Biochemist: An arginine on one of the target's strands lies against two aromatic side chains of an antibody Fv, in a site rich in arginines. The target sequence comes from a Streptomyces niveus sensor histidine kinase.

Target: MDDLPSLIAESEAAGTRVRGAVDEAGELPGLPAAVRLAVHRIVQEALTNARKHAPGEPVDLTVTVRRSHSRVEIRAANGCPPRPTSPGTPRGYGLVGVGERVAALHGELTTGRGDDGRFVLRAQLPVPPHHSTEGVRRMVGAVR

Starting Fv: VH: QVQLQESGPGLVKPSETLSLTCTVSGFPITMWDSHWVRQAPGKGLEWLGVIDTEGDPTYNTPFTSRLTISVDTSKNQFSLKLSSVTAADTAVYYCAREYFFPFDHWGQGTLVTVSS VL: EIVLTQSPDFQSVTPKEKVTITCRASQSVRRFLHWYQQKPDQSPKLLIKHASFLDSGIPSRFSGSGSGTDFTLTINSLEAEDAATYYCQQGLGARATFGQGTKLEIK

Predicted complex (target, then binder):
Amino acid sequence: MDDLPSLIAESEAAGTRVRGAVDEAGELPGLPAAVRLAVHRIVQEALTNARKHAPGEPVDLTVTVRRSHSRVEIRAANGCPPRPTSPGTPRGYGLVGVGERVAALHGELTTGRGDDGRFVLRAQLPVPPHHSTEGVRRMVGAVR
Amino acid sequence: QVQLQESGPGLVKPSETLSLTCTVSGFPITMWDSHWVRQAPGKGLEWLGVIDTEGDPTYNTPFTSRLTISVDTSKNQFSLKLSSVTAADTAVYYCAREYFFPFDHWGQGTLVTVSS
Amino acid sequence: EIVLTQSPDFQSVTPKEKVTITCRASQSVRRFLHWYQQKPDQSPKLLIKHASFLDSGIPSRFSGSGSGTDFTLTINSLEAEDAATYYCQQGLGARATFGQGTKLEIK
């Protein structure tokens, strides 16, 4: 089971530099296995697509466990050739697997061209509460 | 086109609350973290704090008791309130966007003078 | 708190001269060190991101290097419009800090 630093090292050995902070607080190992696996696969697919569409250019990547520990956010940006795309539907970027993993966890996926002309992806994955006040108040929180 | 613009009163009396709003266009503030930075006349840049994409703020340590940063996603704005101001709080106040760590877009800045 | 110390604080420079500005961090910031240019009465402008990558539209006479605790901004063949104050900044975690600034003036 490879961790995210191993994926980044593999990407850099293959010639794609990775800029960013990937779980700098070390929170990811404490999350449910399904979430950890999804993060690993989404990062892997983002790095693969960056290498495919922008070979030799650096990719920006962040993986952050939000302070509430209720969500994990993955953000990636890489260069891309000019291509016609439908809004909200990445074409020719190979994100079907990312979309399926996000959907399987009831997350949110946003993609598009950033103001710098790069392809930007943001995936948010919900994390079930663990020892949270939401979990303690589940009967009351159910109305939420 | 990305744009950030600060607004608010340019003059604030000592002991009162300084209140500023940053209006953002060209991207939703739920996409990138948003920062406040200030610069006293003739001095360097001083980071005040950040509000993340979930609306959770983090403040520079000296300001934790006086500073509030908040967001209004429906207006694509974020705000700063600094209580109990003194002449030492006279500065140009900037809002800025964090884009994969550096601050790539800044507002034009607004001078706030604390004077009676 | 991570403290960034720049050197020099001030330098009077001649056009075409090579100029070197340093930034030292009190603890490692890896490559999460960024450089900004600020001209009088203007907002800061991003020059160099992640220690060594020029932001879009920045002239190639600017370059950055370093990692860990020691970083350098270099201006090769200074132009008159490069007279400004330069700041380094780190922000790996939620908290950002700036160096105290280096002011360059034209002789």

Structural biologist: The structures and binding effects are all predictions, with no measurement behind them. Numbering runs sequentially along each chain.

Biochemist: Tell me if heavy arginine 97 to leucine compromises binding.

Structural biologist: Yes, predicted binding is severely compromised. This CDR-H3 arginine forms a salt bridge with target Asp115. Leucine cannot pair with that charge, which may be why the variant has no reliable placement.

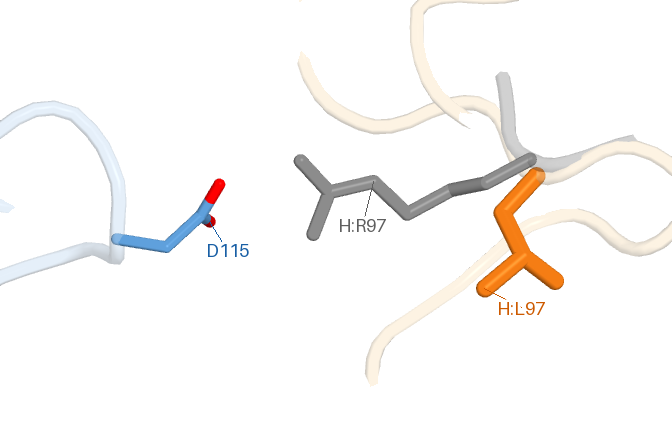
Heavy arginine 97 to leucine, overlaid on the earlier pose, with the old side chain gray, the new orange and target Asp115 blue. Dashes in these pictures mark polar contacts in a single prediction; the description keeps to bonds found in a majority of the models.

Biochemist: Does light phenylalanine 32 to leucine, with light serine 52 to aspartate, hurt binding?

Structural biologist: No, it is predicted to help greatly, and both mutations carry forward. Leucine keeps the ring's contacts with target Gly20 and Ala21. The serine has no stable partner, whereas aspartate bridges to target Arg17. That pairing is a plausible cause, but neither mutation is isolated.

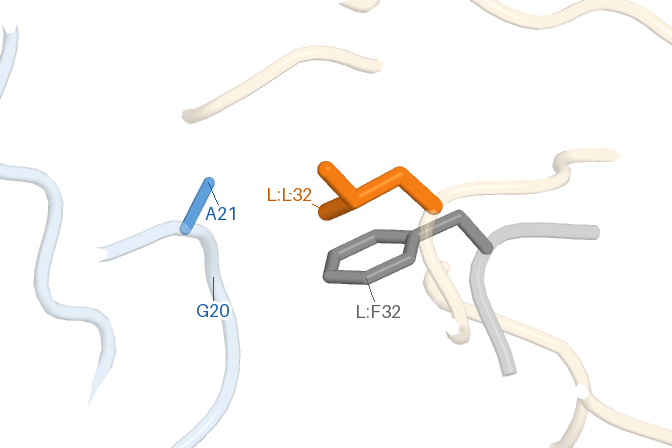
Light phenylalanine 32 to leucine, beside target Gly20 and Ala21.

Biochemist: Is heavy aspartate 52 to isoleucine, with heavy phenylalanine 100 to leucine, a gain in affinity?

Structural biologist: No, predicted affinity falls sharply. The aspartate pairs with target Arg66, and the ring lies across target Asp60, Arg75, Ala76 and Ala77. No convincing complex emerges, and either replacement could be responsible.

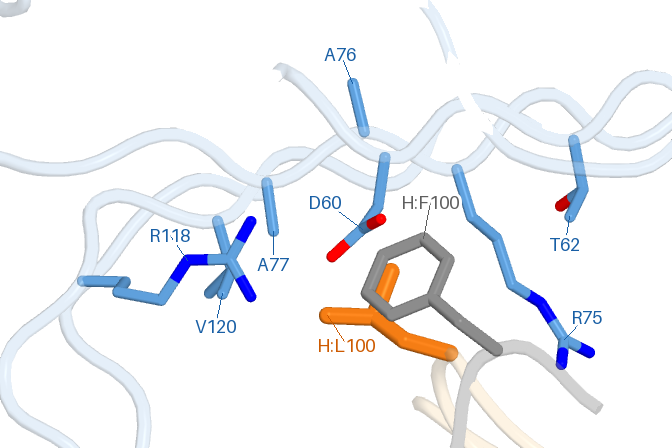
Heavy phenylalanine 100 to leucine, near target Asp60, Arg75, Ala76 and Ala77.

Biochemist: True or false: relative to the best design so far, heavy glutamate 54 to tyrosine would favor binding.

Structural biologist: True in the model, and it is kept. Glutamate bridges to target Arg71 and Arg122 but sits near the like charge of target Glu108. Tyrosine rests against target Arg66, His69, Arg71 and Gln124, preserving a hydrogen bond to Gln124. Broader packing and less repulsion may outweigh the lost bridges in this background.

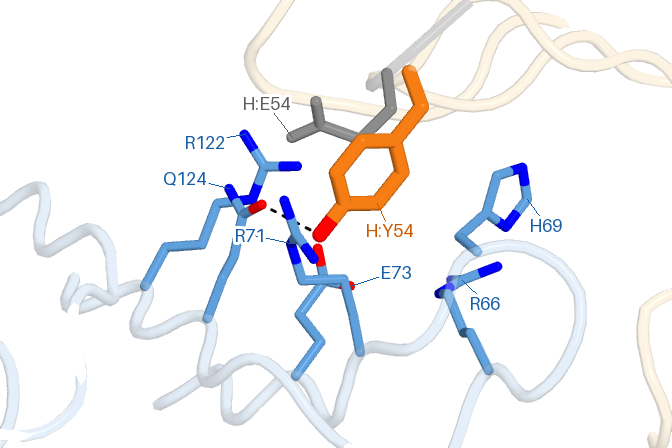
Heavy glutamate 54 to tyrosine, among target Arg66, His69, Arg71 and Gln124.

Biochemist: Will the target be bound less tightly after light phenylalanine 53 to valine?

Structural biologist: Yes, much less tightly, by prediction. This CDR-L2 ring spans target Arg17, Arg19 and Pro58, while valine reaches only Arg19. Light His50 also loses its packing on that arginine, amid other shifts. Valine seems too small to cover the patch.

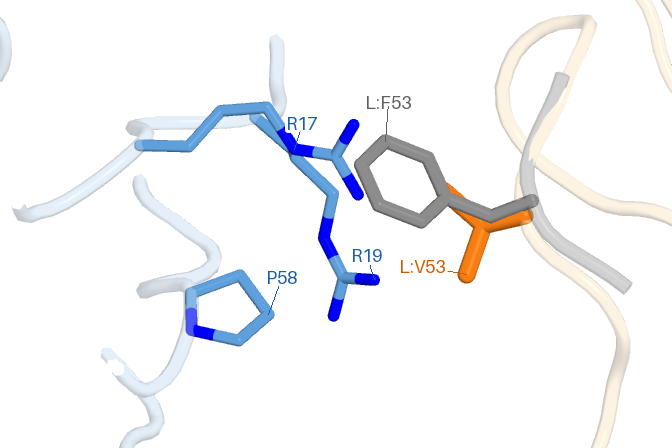
Light phenylalanine 53 to valine, beside target Arg17, Arg19 and Pro58.

Biochemist: Tell me if heavy phenylalanine 101 to lysine compromises binding.

Structural biologist: It doesn't; it strengthens predicted binding and carries forward. Phenylalanine touches target Gly20, Ala21 and Thr62, and lysine only Ala21, so local contacts don't explain the gain. Changes elsewhere may contribute: heavy Asp56 gains a hydrogen bond to target Ser68, and heavy Phe100 reaches target Leu61.

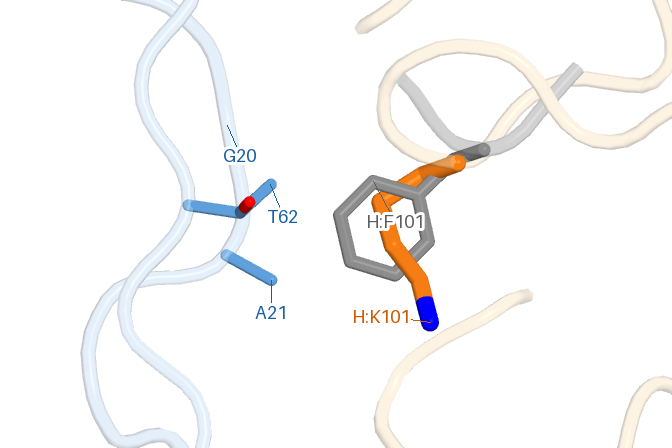
Heavy phenylalanine 101 to lysine, near target Gly20, Ala21 and Thr62.

Biochemist: Does heavy phenylalanine 100 to valine, with heavy lysine 101 to glycine, hurt binding?

Structural biologist: Yes, computed binding suffers badly, with no dependable pose. Shrinking both side chains probably strips CDR-H3 of packing against the target's strands, and glycine may loosen the loop. Their effects can't be separated.

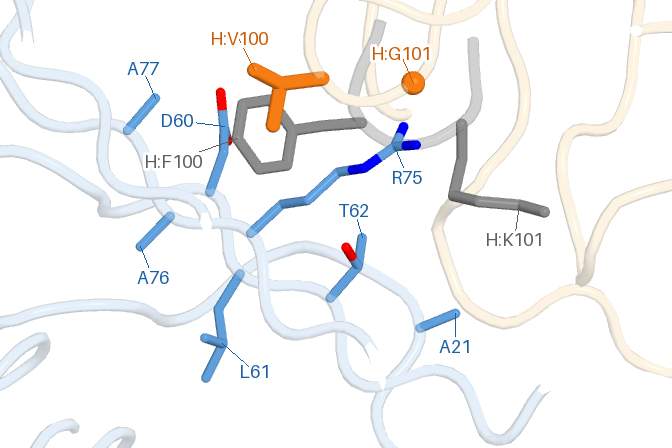
Heavy phenylalanine 100 to valine and lysine 101 to glycine, near target Ala21, Asp60 and Arg75.

Biochemist: Is light leucine 32 to asparagine a gain-of-affinity mutation?

Structural biologist: No, predicted affinity is about the same, so leucine stays. It touches target Gly20, Ala21 and Glu24. Asparagine contacts just Glu24, adding a hydrogen bond, while light Arg30 loses its salt bridge there. These changes may cancel.

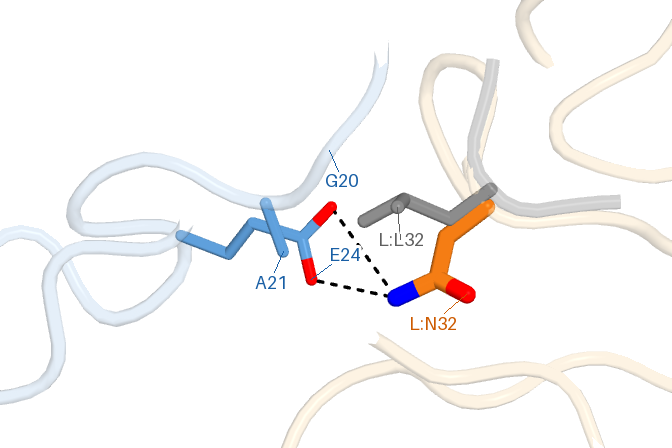
Light leucine 32 to asparagine, beside target Gly20, Ala21 and Glu24.

Biochemist: True or false: heavy methionine 31 to phenylalanine would favor binding.

Structural biologist: False; modelled binding is essentially unaffected. Both residues hydrogen-bond to target Arg75 through the backbone, which may explain the tolerance. The ring's added contact with target Thr110 brings no evident benefit.

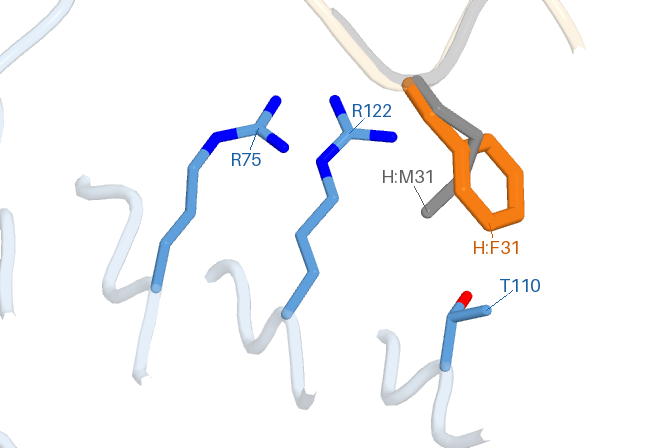
Heavy methionine 31 to phenylalanine, near target Arg75, Thr110 and Arg122.

Biochemist: Will the target be bound less tightly after heavy tyrosine 54 to glutamate?

Structural biologist: No, about equally tightly in the prediction, and tyrosine stays. Glutamate trades the ring's broad contact for a bridge to target Arg71, still touching target Arg66. Tyrosine's earlier advantage doesn't reappear now that heavy Lys101 is present, so it may depend on context.

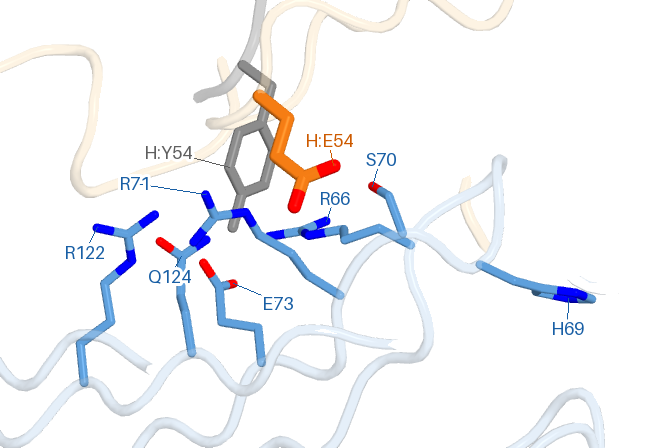
Heavy tyrosine 54 to glutamate, among target Arg66, His69, Arg71 and Gln124.

Biochemist: Tell me if heavy tyrosine 54 to aspartate, with light glycine 91 to asparagine, compromises binding.

Structural biologist: No, predicted binding is intact, though neither is kept. Aspartate bridges to target Arg66 and Arg71, so charge pairing may stand in for ring packing. Light position 91 has no lasting target contact either way.

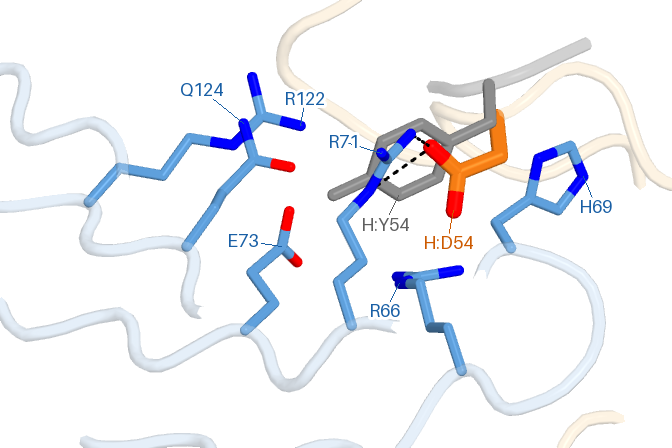
Heavy tyrosine 54 to aspartate, among target Arg66, His69 and Arg71.

Biochemist: Does heavy phenylalanine 100 to glutamate, with light aspartate 52 to tryptophan, hurt binding?

Structural biologist: Yes, heavily, in a prediction that leaves the pose uncertain. Glutamate would put negative charge near target Asp60, where the ring sits, and tryptophan cannot keep the salt bridge to target Arg17. Either could account for the loss.

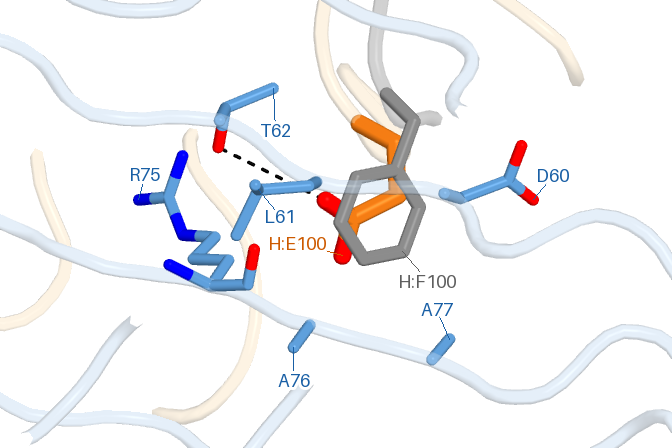
Heavy phenylalanine 100 to glutamate, near target Asp60, Leu61 and Arg75.

Biochemist: Is heavy glycine 26 to tyrosine a gain-of-affinity mutation?

Structural biologist: No, expected affinity is essentially unchanged. Glycine only grazes target Asp115, and tyrosine finds no consistent partner, suggesting a position at the rim.

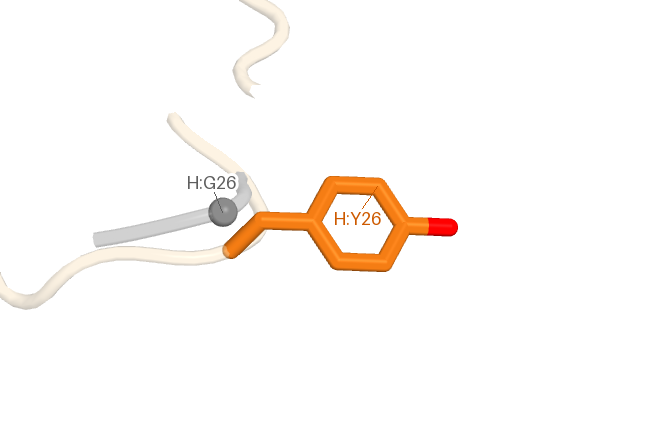
Heavy glycine 26 to tyrosine, with no target residue close enough to show.

Biochemist: True or false: heavy tyrosine 99 to arginine would favor binding.

Structural biologist: False; it is predicted to disfavor binding strongly. Tyrosine lies against target Asp116 and hydrogen-bonds to it. Arginine might seem a natural partner for that acid, yet no trustworthy pose results. Perhaps the ring's shape matters, or nearby target Arg118 repels the charge.

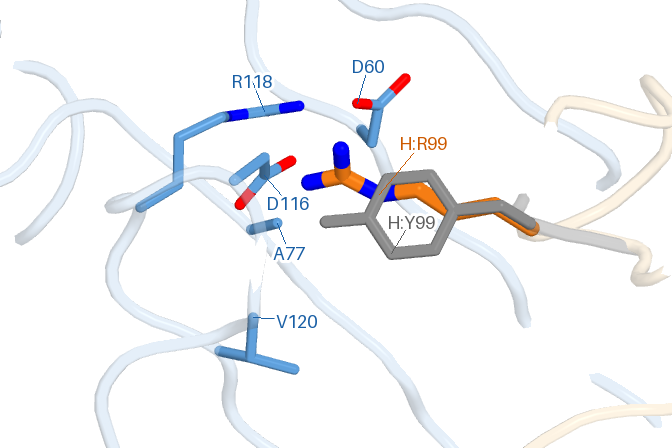
Heavy tyrosine 99 to arginine, overlaid on the earlier pose near target Asp116 and Arg118.

Biochemist: Will the target be bound less tightly after light leucine 92 to histidine?

Structural biologist: No, about equally tightly, as modelled. Both touch target Glu24. Histidine adds a hydrogen bond there, possibly offset by losing the one between heavy Asp56 and target Ser68.

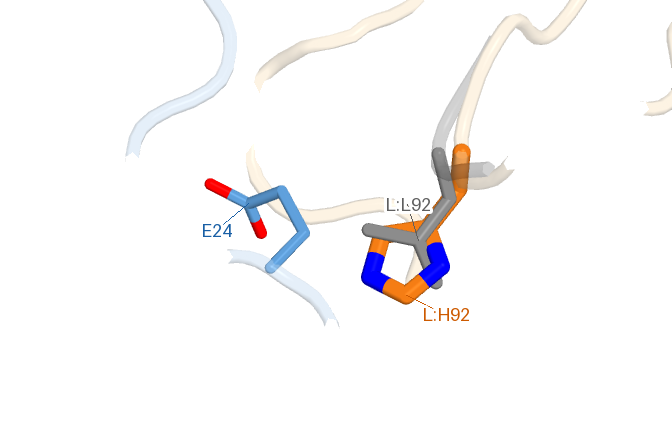
Light leucine 92 to histidine, beside target Glu24.

Biochemist: Tell me if heavy glycine 26 to lysine compromises binding.

Structural biologist: No, computed binding holds level. Although glycine brushes target Asp115, lysine forms no stable contact with it. A nearby opposite charge doesn't guarantee a salt bridge.

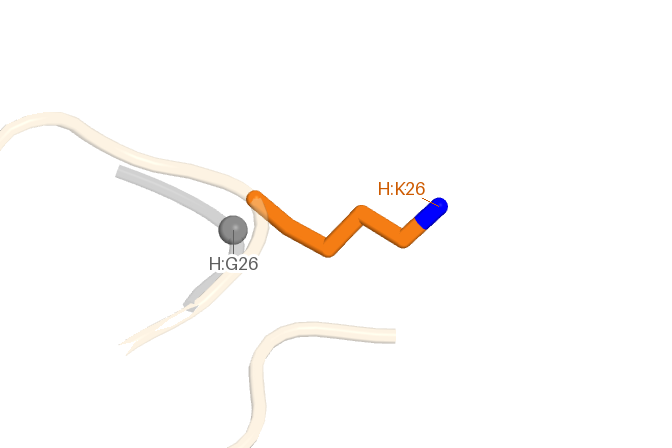
Heavy glycine 26 to lysine, with no target residue in drawing range.

Biochemist: Does heavy aspartate 52 to phenylalanine, with heavy arginine 97 to glutamate, hurt binding?

Structural biologist: Yes, predicted binding is far weaker, with no well-defined complex. The original residues bridge to target Arg66 and Asp115, respectively. Phenylalanine removes one charge and glutamate reverses the other, so both may contribute.

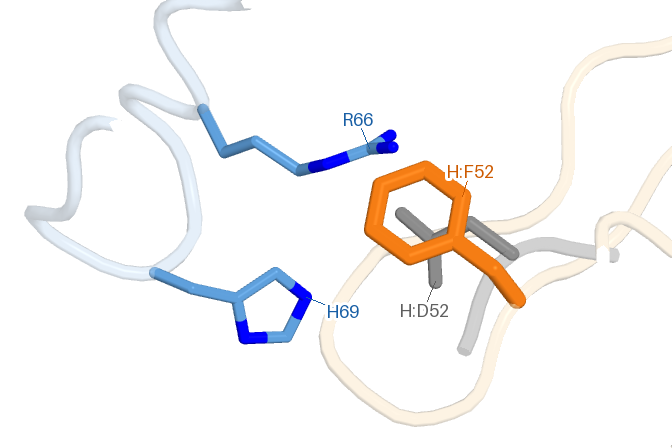
Heavy aspartate 52 to phenylalanine, overlaid on the earlier pose near target Arg66 and His69.

Biochemist: Which design is best overall?

Structural biologist: The one combining light Leu32 and Asp52 with heavy Tyr54 and Lys101. It is predicted to bind far better than the start, with a confidently modelled interface.

Its sequence: VH: QVQLQESGPGLVKPSETLSLTCTVSGFPITMWDSHWVRQAPGKGLEWLGVIDTYGDPTYNTPFTSRLTISVDTSKNQFSLKLSSVTAADTAVYYCAREYFKPFDHWGQGTLVTVSS VL: EIVLTQSPDFQSVTPKEKVTITCRASQSVRRLLHWYQQKPDQSPKLLIKHADFLDSGIPSRFSGSGSGTDFTLTINSLEAEDAATYYCQQGLGARATFGQGTKLEIK

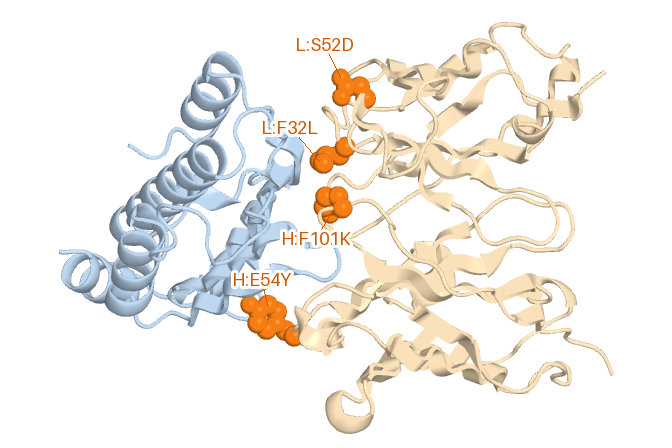
The whole final complex, target pale blue and binder pale orange, with side chains that differ from the start as orange spheres.

Biochemist: What does this target want from a binder?

Structural biologist: The predictions favor matched charges alongside aromatic packing. The clearest cases are heavy Arg97 facing target Asp115, heavy Tyr99 against target Asp116, and light Phe53 over target Arg17, Arg19 and Pro58. They also favor heavy Phe100 on the strands around target Arg75, heavy Asp52 facing target Arg66, and light Asp52 facing target Arg17, though that evidence comes from paired mutations.

At heavy 101, lysine is preferred to phenylalanine, and with it heavy 54 accepts tyrosine or an acid. Heavy 26 and 31 and light 32 and 92 tolerate the alternatives described. The predictions argue against shrinking the rings at light 53 or heavy 100, putting charge in place of those at heavy 99 or 100, and breaking the salt bridges to target Asp115, Arg66 and Arg17.